# Reshaping a minibinder against a minor capsid protein

The target is a minor capsid protein from Methylobacteriaceae, possibly a single domain of it, and the starting design is a 78-residue helical minibinder.

Target: MRLDLLADFLELRGIGTPGIDIFEDQMPADCRTGVLLKLPLQGIDIDHELPGYFRGKVQAIVRAQKAEDGDRLAKRVMDALTLYRHGLVDKEGREVLFINHMRPKTLPIIYPRSEGNGKEWSINMDASYVLR

Starting design: SKKRLRRKMRRLFDYLDDYFYYEGDEPKNDVINFIKDLEKKYDFEKDKEEAKEKLSKFLKSLGIEDDDIERILFFLFN

Computed backbone of the complex, before any changes:
């Protein structure tokens, strides 16, 4: 999975800006509103019989101060990441990531931050994709 | 062996299920049935290239991209 391409895609959908309020792997503790994209800690299995084909999870974490803002942003992120047969391009315009399907496992899950103020919404996506 | 082929067919169906996720079972079953019919007519070891060519043409007729066709052929014939 190319989280950088998903972050760029969320920018194209008007959700935010990579490096300002869209992040990969870690989100700054002082970020009050934003989106974090993550891969599972256990990794993604390699299929040696079907090289370049993957099944894995993608997580988005939405942070917001007010429940209404976070519910709205989480829905927008979940809807934007719900994809079917969608190609994502690199900076050279080559389709290097093709999403067969990506869909939410559940509705967004809300929890308080472990540190700091505000709340976080976990968006858990199941994905099938090809790296070209 | 027949056991190895049954394993491969199950895994291929799962791959096709991801590819045709919202399109029902018809295109997936069409591919599986084409492969079964192909096996009845060809020895995949002796007639490997002819079987590959016929399967490739069929997959292309379903709108499957060349990269995905190559992946399916690699899986079935290796």
């Amino acid at each position: 999975m190319r989280l950088d391409l998903l972050a760029d895609f969320l920018e194209l959908r008007g959700i935010g800006t990579p490096g300002i309020d869209i992040f990969e792997d870690q989100m700054p503790a002082d970020c009050r509103t934003g989106v974090l994209l993550k891969l599972p800690l256990q990794g993604i299995d390699i299929d040696h019989e079907l090289p370049g084909y993957f099944r894995g999870k993608v997580q988005a974490i939405v942070r917001a101060q007010k429940a209404e803002d976070g519910d709205r942003l989480a829905k927008r992120v979940m809807d934007a990441l719900t994809l079917y047969r969608h190609g994502l391009v690199d900076k050279e315009g080559r389709e290097v990531l093709f999403i067969n399907h990506m869909r939410p496992k559940t509705l967004p899950i809300i929890y308080p931050r472990s540190e700091g103020n505000g709340k976080e919404w976990s968006i858990n996506m199941d994905a099938s994709y090809v790296l070209r | 062996s027949k056991k190895r082929l049954r394993r491969k067919m199950r895994r291929l169906f799962d791959y096709l299920d991801d590819y045709f996720y919202y399109e029902g079972d018809e295109p997936k079953n069409d591919v599986i049935n084409f492969i079964k019919d192909l096996e009845k007519k060809y020895d995949f070891e002796k007639d490997k290239e002819e079987a590959k060519e016929k399967l490739s043409k069929f997959l292309k007729s379903l709108g499957i991209e060349d990269d995905d066709i190559e992946r399916i052929l690699f899986f079935l014939f290796n």

The binder sits against the target's strands and neighbouring loops. On binder helix 1, R7 and R11 pair with the target's acidic loop, Y15 rests on target L50 and Y53, and D18 engages target Y53, R55, H101 and S128. The next loop, carrying Y21, Y22 and E23, meets target Y84, R85 and R103. Helix 4 lies along target L50, P51, V130 and R132.

All structures and binding effects come from a computer model, not from measurement. Each mutant is built from, and compared with, the best design so far, called the incumbent. Replacements always name binder residues.

## Helix 1 and the contacts on either side

Q: What does R11→S + Y15→I + Y22→F do?

A: Predicted binding is much weaker. Serine cannot reproduce R11's salt bridges to target D47 and E49, isoleucine removes the ring lying on target L50 and Y53, and phenylalanine drops the hydroxyl beside target Y84. The model cannot place this mutant reliably, so its new contacts are unknown.

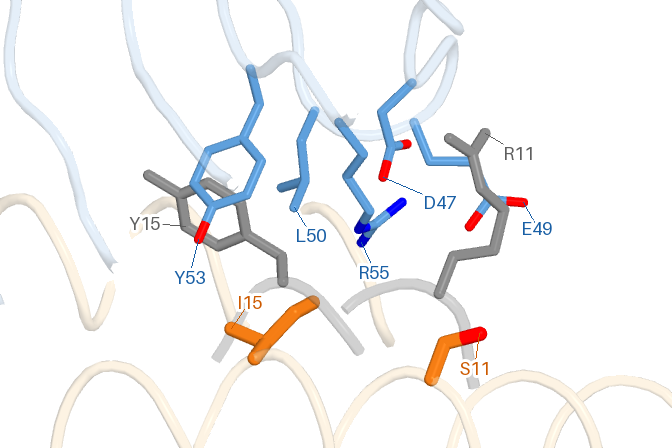
Y15→I and R11→S near target D47, E49, L50 and Y53, with old side chains gray, new ones orange and target residues blue. Each close-up shows one of several predicted models, with close polar atoms joined by dashes; the discussion ignores those that don't recur across predictions.

Q: How does R11→K + Y21→S + R71→Y fare?

A: It underperforms in silico, and its placement is uncertain. Lysine keeps the charge at 11, but serine gives up Y21's ring against target Y84, H101 and R103. Tyrosine replaces an arginine that hydrogen-bonds to the backbone of target P51. The cost cannot be divided among them.

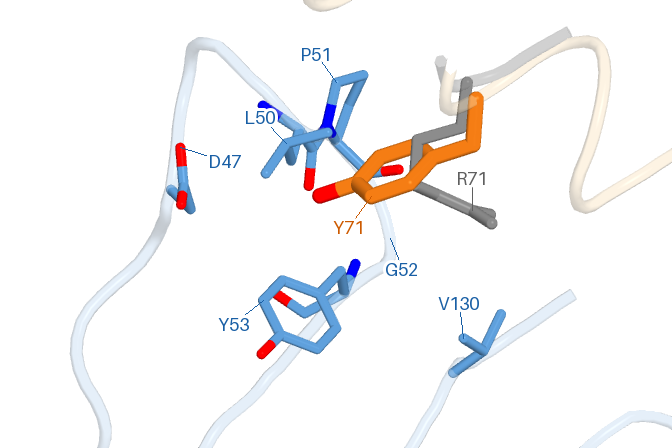
R71→Y, laid onto the earlier design's pose, near target L50, P51, Y53 and V130.

Q: And R11→K + Y15→E + Y22→Q?

A: This mutant ranks far worse, with no dependable pose. Both tyrosines that rest on the target become polar, nonaromatic residues. Glutamate at 15 may be a poor partner for the nonpolar target L50, especially with acidic D47 and E49 nearby.

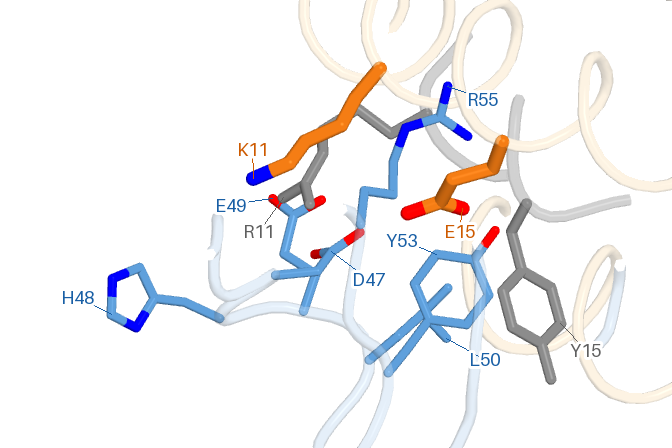
R11→K and Y15→E near target D47, E49, L50 and Y53.

Q: What follows from R11→N + E23→W + R71→T?

A: The set is predicted to impair binding severely. Neutral residues replace R11 and E23, which form salt bridges to the target's acidic loop and R85 respectively, while threonine shortens the reach toward target L50 and V130. Lost charge pairing is a plausible cause, though no clear pose confirms it.

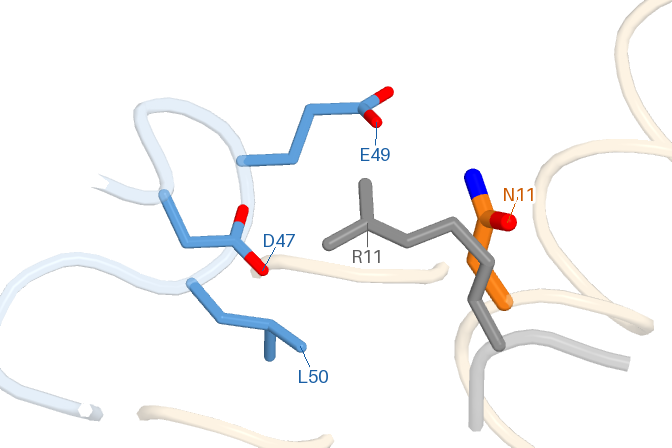
R11→N, laid onto the earlier design's pose, beside target D47, E49 and L50.

Q: What about Y15→M + Y22→E?

A: Predicted binding falls sharply, and the model settles on no trustworthy arrangement. Methionine is hydrophobic but lacks the flat ring that meets target L50 and Y53. Glutamate removes another ring beside target Y84, so either replacement could contribute.

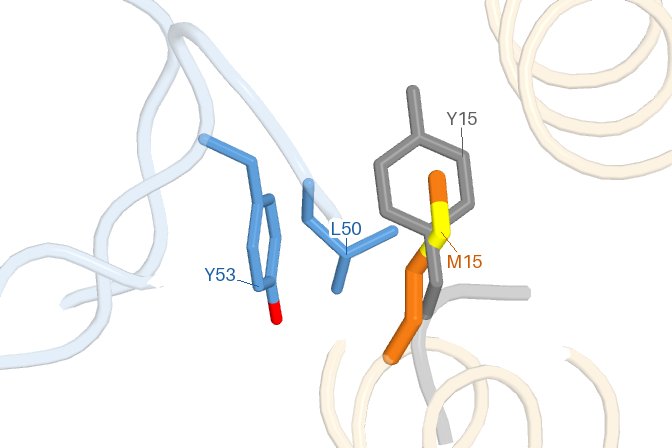
Y15→M beside target L50 and Y53.

Q: How does R7→Y + D18→N compare?

A: It ranks worse, without a reliable pose. R7's salt bridge to target E49 and D18's to target R55 both require charges that are now gone. Asparagine could still hydrogen-bond to target Y53, H101 and S128, so charge may matter here as well as shape.

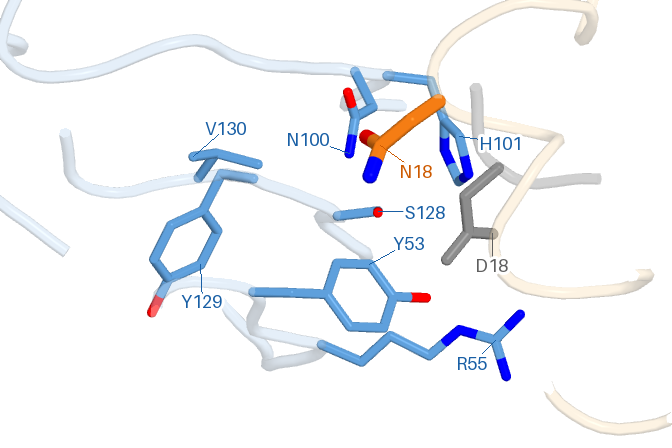
D18→N, laid onto the earlier design's pose, among target Y53, R55, H101 and S128.

Q: What is the effect of D14→F + D18→Q + Y21→D?

A: It is predicted to weaken binding greatly. D14 has a backbone hydrogen bond with target R55, D18 anchors a polar network, and Y21 leans on target Y84, H101 and R103. Changing them together probably disrupts the centre of the interface, but the resulting geometry is unresolved.

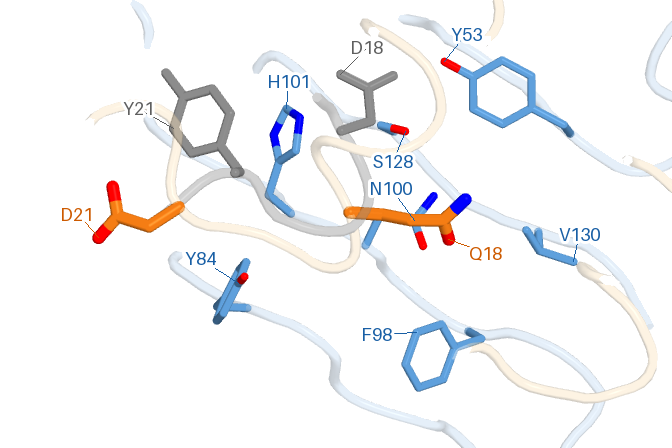
D18→Q and Y21→D, laid onto the earlier design's pose, near target Y53, Y84, H101 and S128.

## Helix 4

Q: What happens with D67→F + R71→F?

A: The pair outperforms in silico and becomes the incumbent. F67 trades a salt bridge with target R132 for broad contact with target E95, V96, F98, V130 and R132. F71 gives up the hydrogen bond to target P51 and lies against target L50, Y53 and V130, with no positive charge left to repel R132.

Covering this largely nonpolar surface probably outweighs the lost polar bonds, although neither ring is tested alone. Elsewhere, binder Y19 gains contact with target R85, while binder D68 loses its salt bridge to R132.

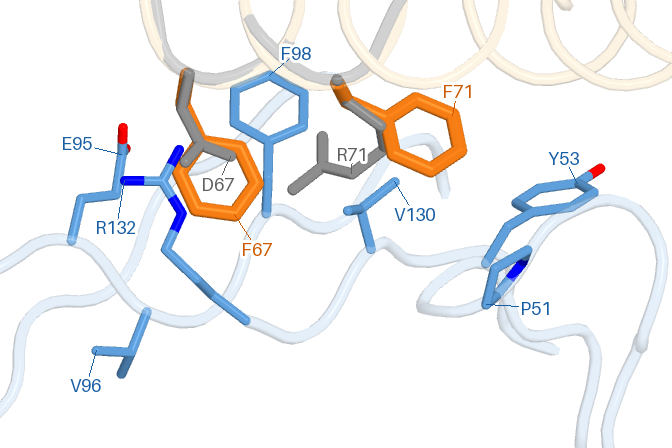
R71→F and D67→F near target Y53, F98, V130 and R132, with the old binder laid onto the new pose.

## The loops and helix 3

Q: What does Y22→E + E65→N do?

A: It ranks far worse than the new incumbent. Glutamate replaces the ring against target Y84, and asparagine removes a negative charge close to target E95. Easing that repulsion would seem helpful, but with no credible pose the contacts cannot explain the result.

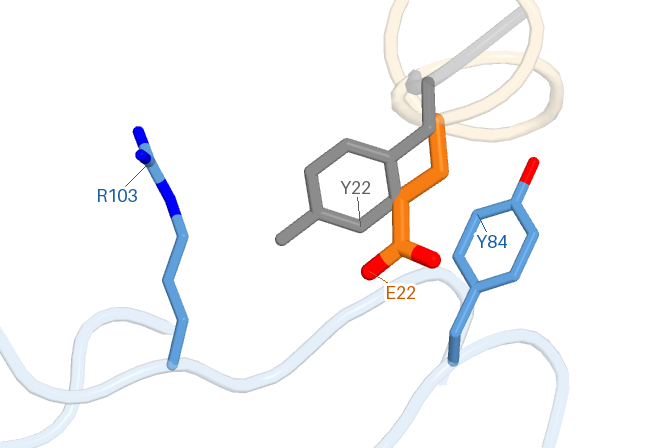
Y22→E near target Y84 and R103.

Q: And Y22→E + A51→V?

A: Predicted binding is weaker. E22 still touches target Y84 and adds a backbone hydrogen bond with it, while binder Y19 loses its backbone bond to target R85. Position 51, on helix 3, has no steady target contact either way, so any effect there is presumably indirect.

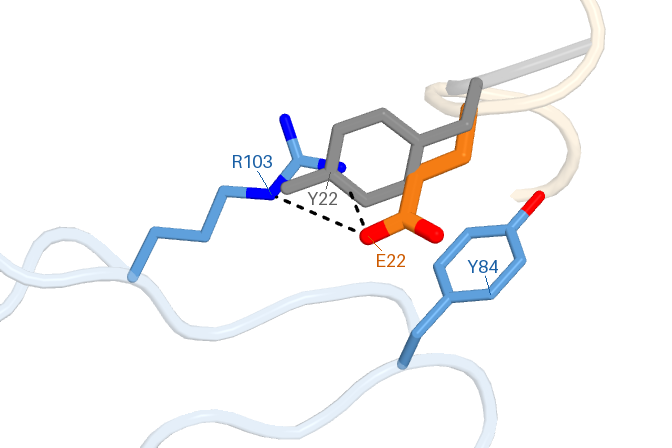
Y22→E beside target Y84 and R103.

Q: How does Y22→E + S56→K + E65→N fare?

A: It underperforms badly in silico, and its position on the target is uncertain. S56, on helix 3, makes no lasting target contact. Putting lysine there does not rescue the paired loop replacements.

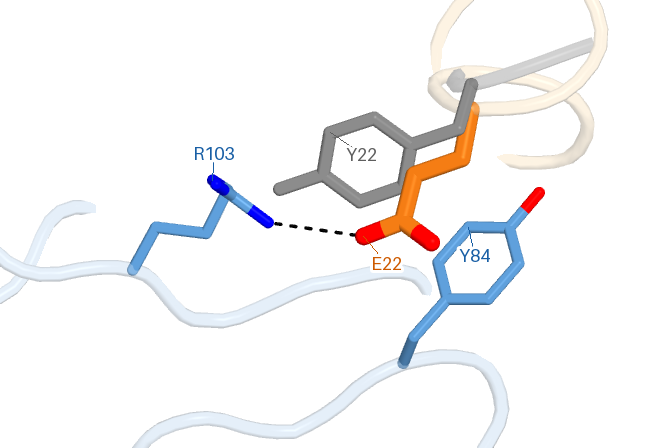
Y22→E with target Y84 and R103.

## Across helices 1 and 4

Q: What comes of D18→Q + F20→Y + E70→D?

A: Predicted binding is far weaker, with no convincing pose. Glutamine lengthens and neutralizes the side chain paired with target R55. Tyrosine adds a hydroxyl to the ring against target R85, and aspartate shortens the acid reaching target R132. Even modest chemical changes may upset closely fitted contacts.

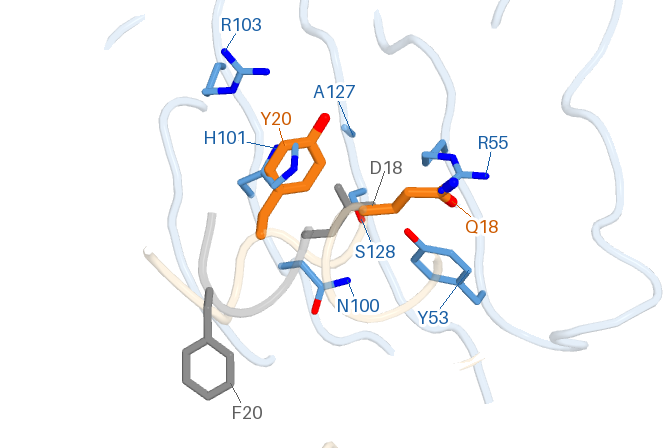
D18→Q and F20→Y, laid onto the earlier design's pose, near target Y53, R55, H101 and S128.

Q: What about E65→D + F67→D?

A: The pair is predicted to impair binding. D65 no longer crowds target E95, but D67 now brings its own negative charge there and abandons the ring's broad contact. Binder D68 regains a salt bridge to target R132 as E70 loses one, and F71 leaves target Y53. The pattern suggests that this patch prefers nonpolar cover.

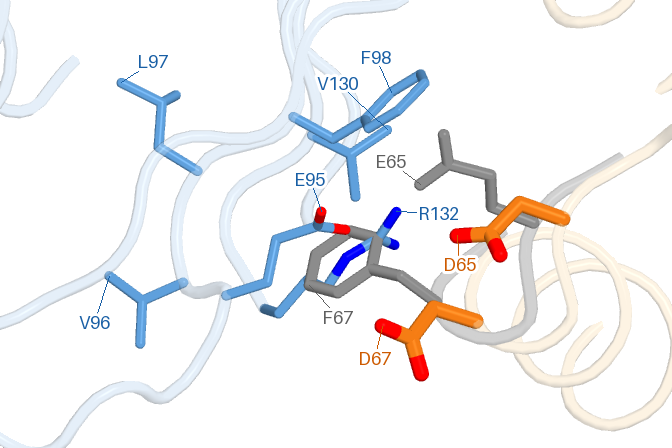
F67→D and E65→D near target E95, V96, F98 and R132.

Q: How does R7→E + Y22→F + F67→Y compare?

A: It ranks far worse and cannot be placed with confidence. R7 only grazes target E49 by now, but glutamate could repel it. The other replacements remove a hydroxyl near target Y84 and add one near target V96 and F98. The loss cannot be pinned on any one of them.

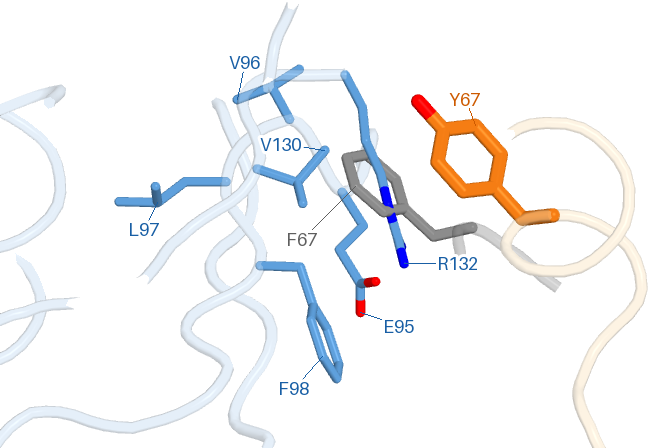
F67→Y near target E95, V96, F98 and V130.

## Around target Y84 and F98

Q: What does Y22→E + E65→N + D68→S do?

A: It is predicted to strengthen binding greatly, and all three replacements are carried forward. E22 keeps contact with target Y84, adds a backbone hydrogen bond to it, and forms a salt bridge with target R103. N65 sheds the repulsion with target E95 and settles against target F98, which S68 only brushes.

The same mutant without D68→S ranks far worse, so that replacement is decisive in this combination. Perhaps removing an acid from against F98 lets the other contacts form. Its effect alone is untested.

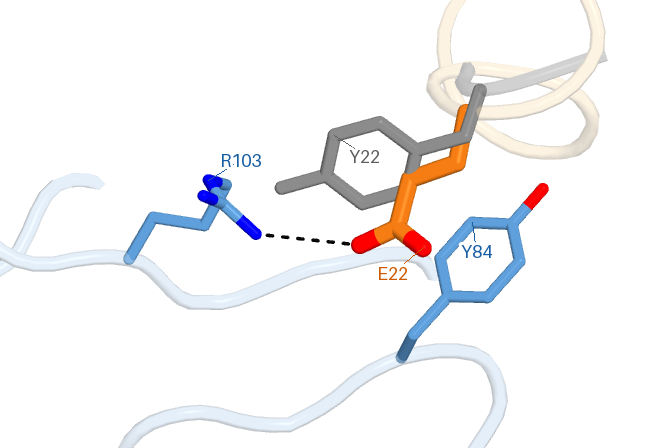
Y22→E next to target Y84 and R103.

## The edges of the interface

Q: What follows from R11→Y + E22→W?

A: The mutant falls far behind the incumbent in silico. Y11 still lies against target E49 and L50, but the salt bridges to D47 and E49 disappear. W22 touches target Y84 yet loses the backbone bond and the pairing with target R103. Bulk apparently cannot stand in for these charges.

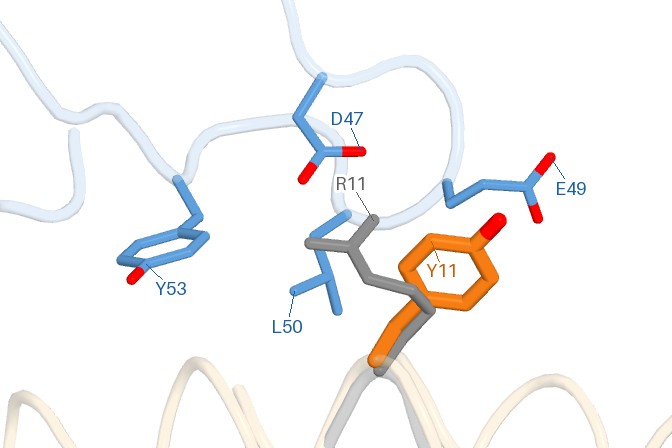
R11→Y beside target D47, E49, L50 and Y53.

Q: And E22→V + F67→K?

A: Predicted binding is much weaker. Valine retains contact with target Y84 but neither of glutamate's polar bonds. Lysine gives up the ring's contact with target V96, L97, F98 and V130 and brings a positive charge near R132. Both changes plausibly contribute.

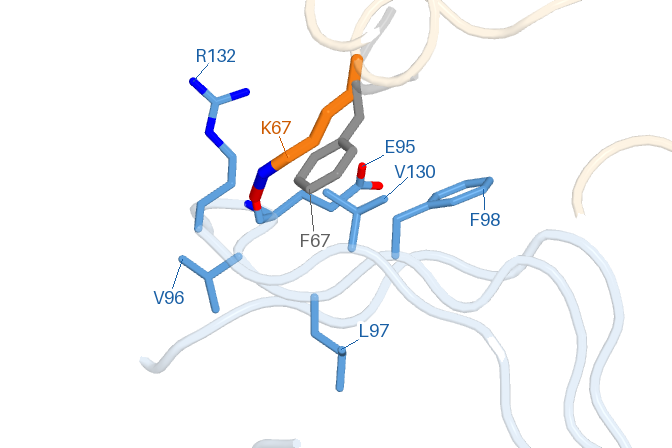
F67→K near target V96, L97, F98, V130 and R132.

Q: What is the effect of F20→G + E70→W?

A: It ranks worse. Glycine barely reaches target R85, where F20 rested, and tryptophan lies against target R132 without a salt bridge. Binder E22 also loses its backbone bond to target Y84, and E23 its pairing with R85, suggesting that flexible glycine loosens the adjoining loop.

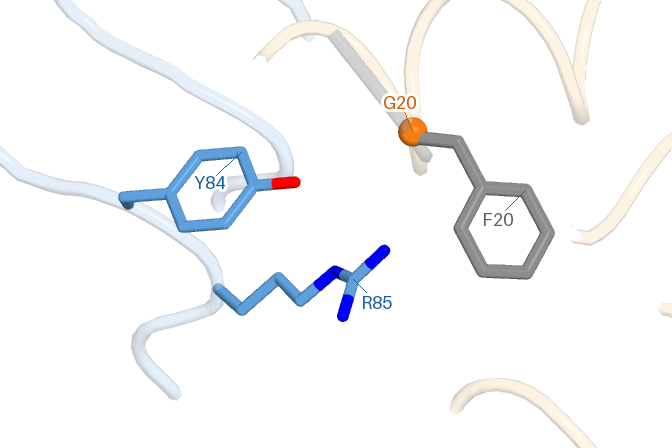
F20→G near target Y84 and R85.

## What this target wants

The best design carries Y22→E + E65→N + D67→F + D68→S + R71→F. It ranks far better than the start, and its modelled interface is confident.

Final design: SKKRLRRKMRRLFDYLDDYFYEEGDEPKNDVINFIKDLEKKYDFEKDKEEAKEKLSKFLKSLGINDFSIEFILFFLFN

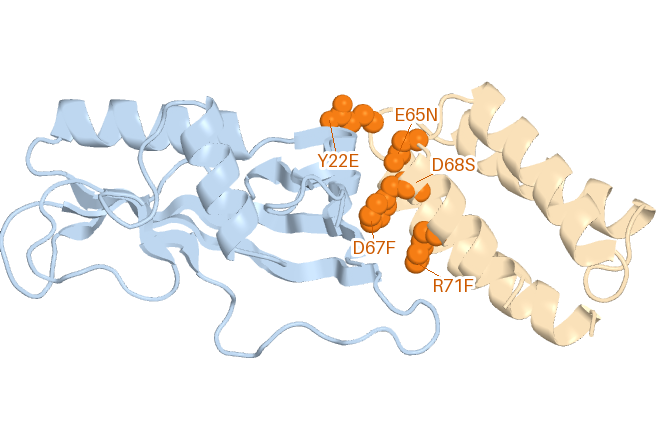
The whole final complex, with the target pale blue, the binder pale orange and side chains that differ from the start as orange spheres.

The predictions favor nonpolar rings at binder positions 67 and 71, covering the target around Y53, V96, F98 and V130, with small neutral residues nearby at 65 and 68. They favor keeping the aromatic Y15 against target Y53, F20 against R85, and Y21 against H101 and R103.

Around that packing, they favor matched charges: R11 for target D47 and E49, D18 for R55 and its polar neighbours, E23 for R85, and E70 for R132. Glutamate at 22 can pair with target R103, but comes out ahead only alongside N65 and S68.

The predictions argue against a charge at 67, acids crowded near target E95 and F98, glycine at 20, and neutral replacements at 11 or 18. Because every mutant combines replacements, these preferences are better supported as combinations than as rules for single positions.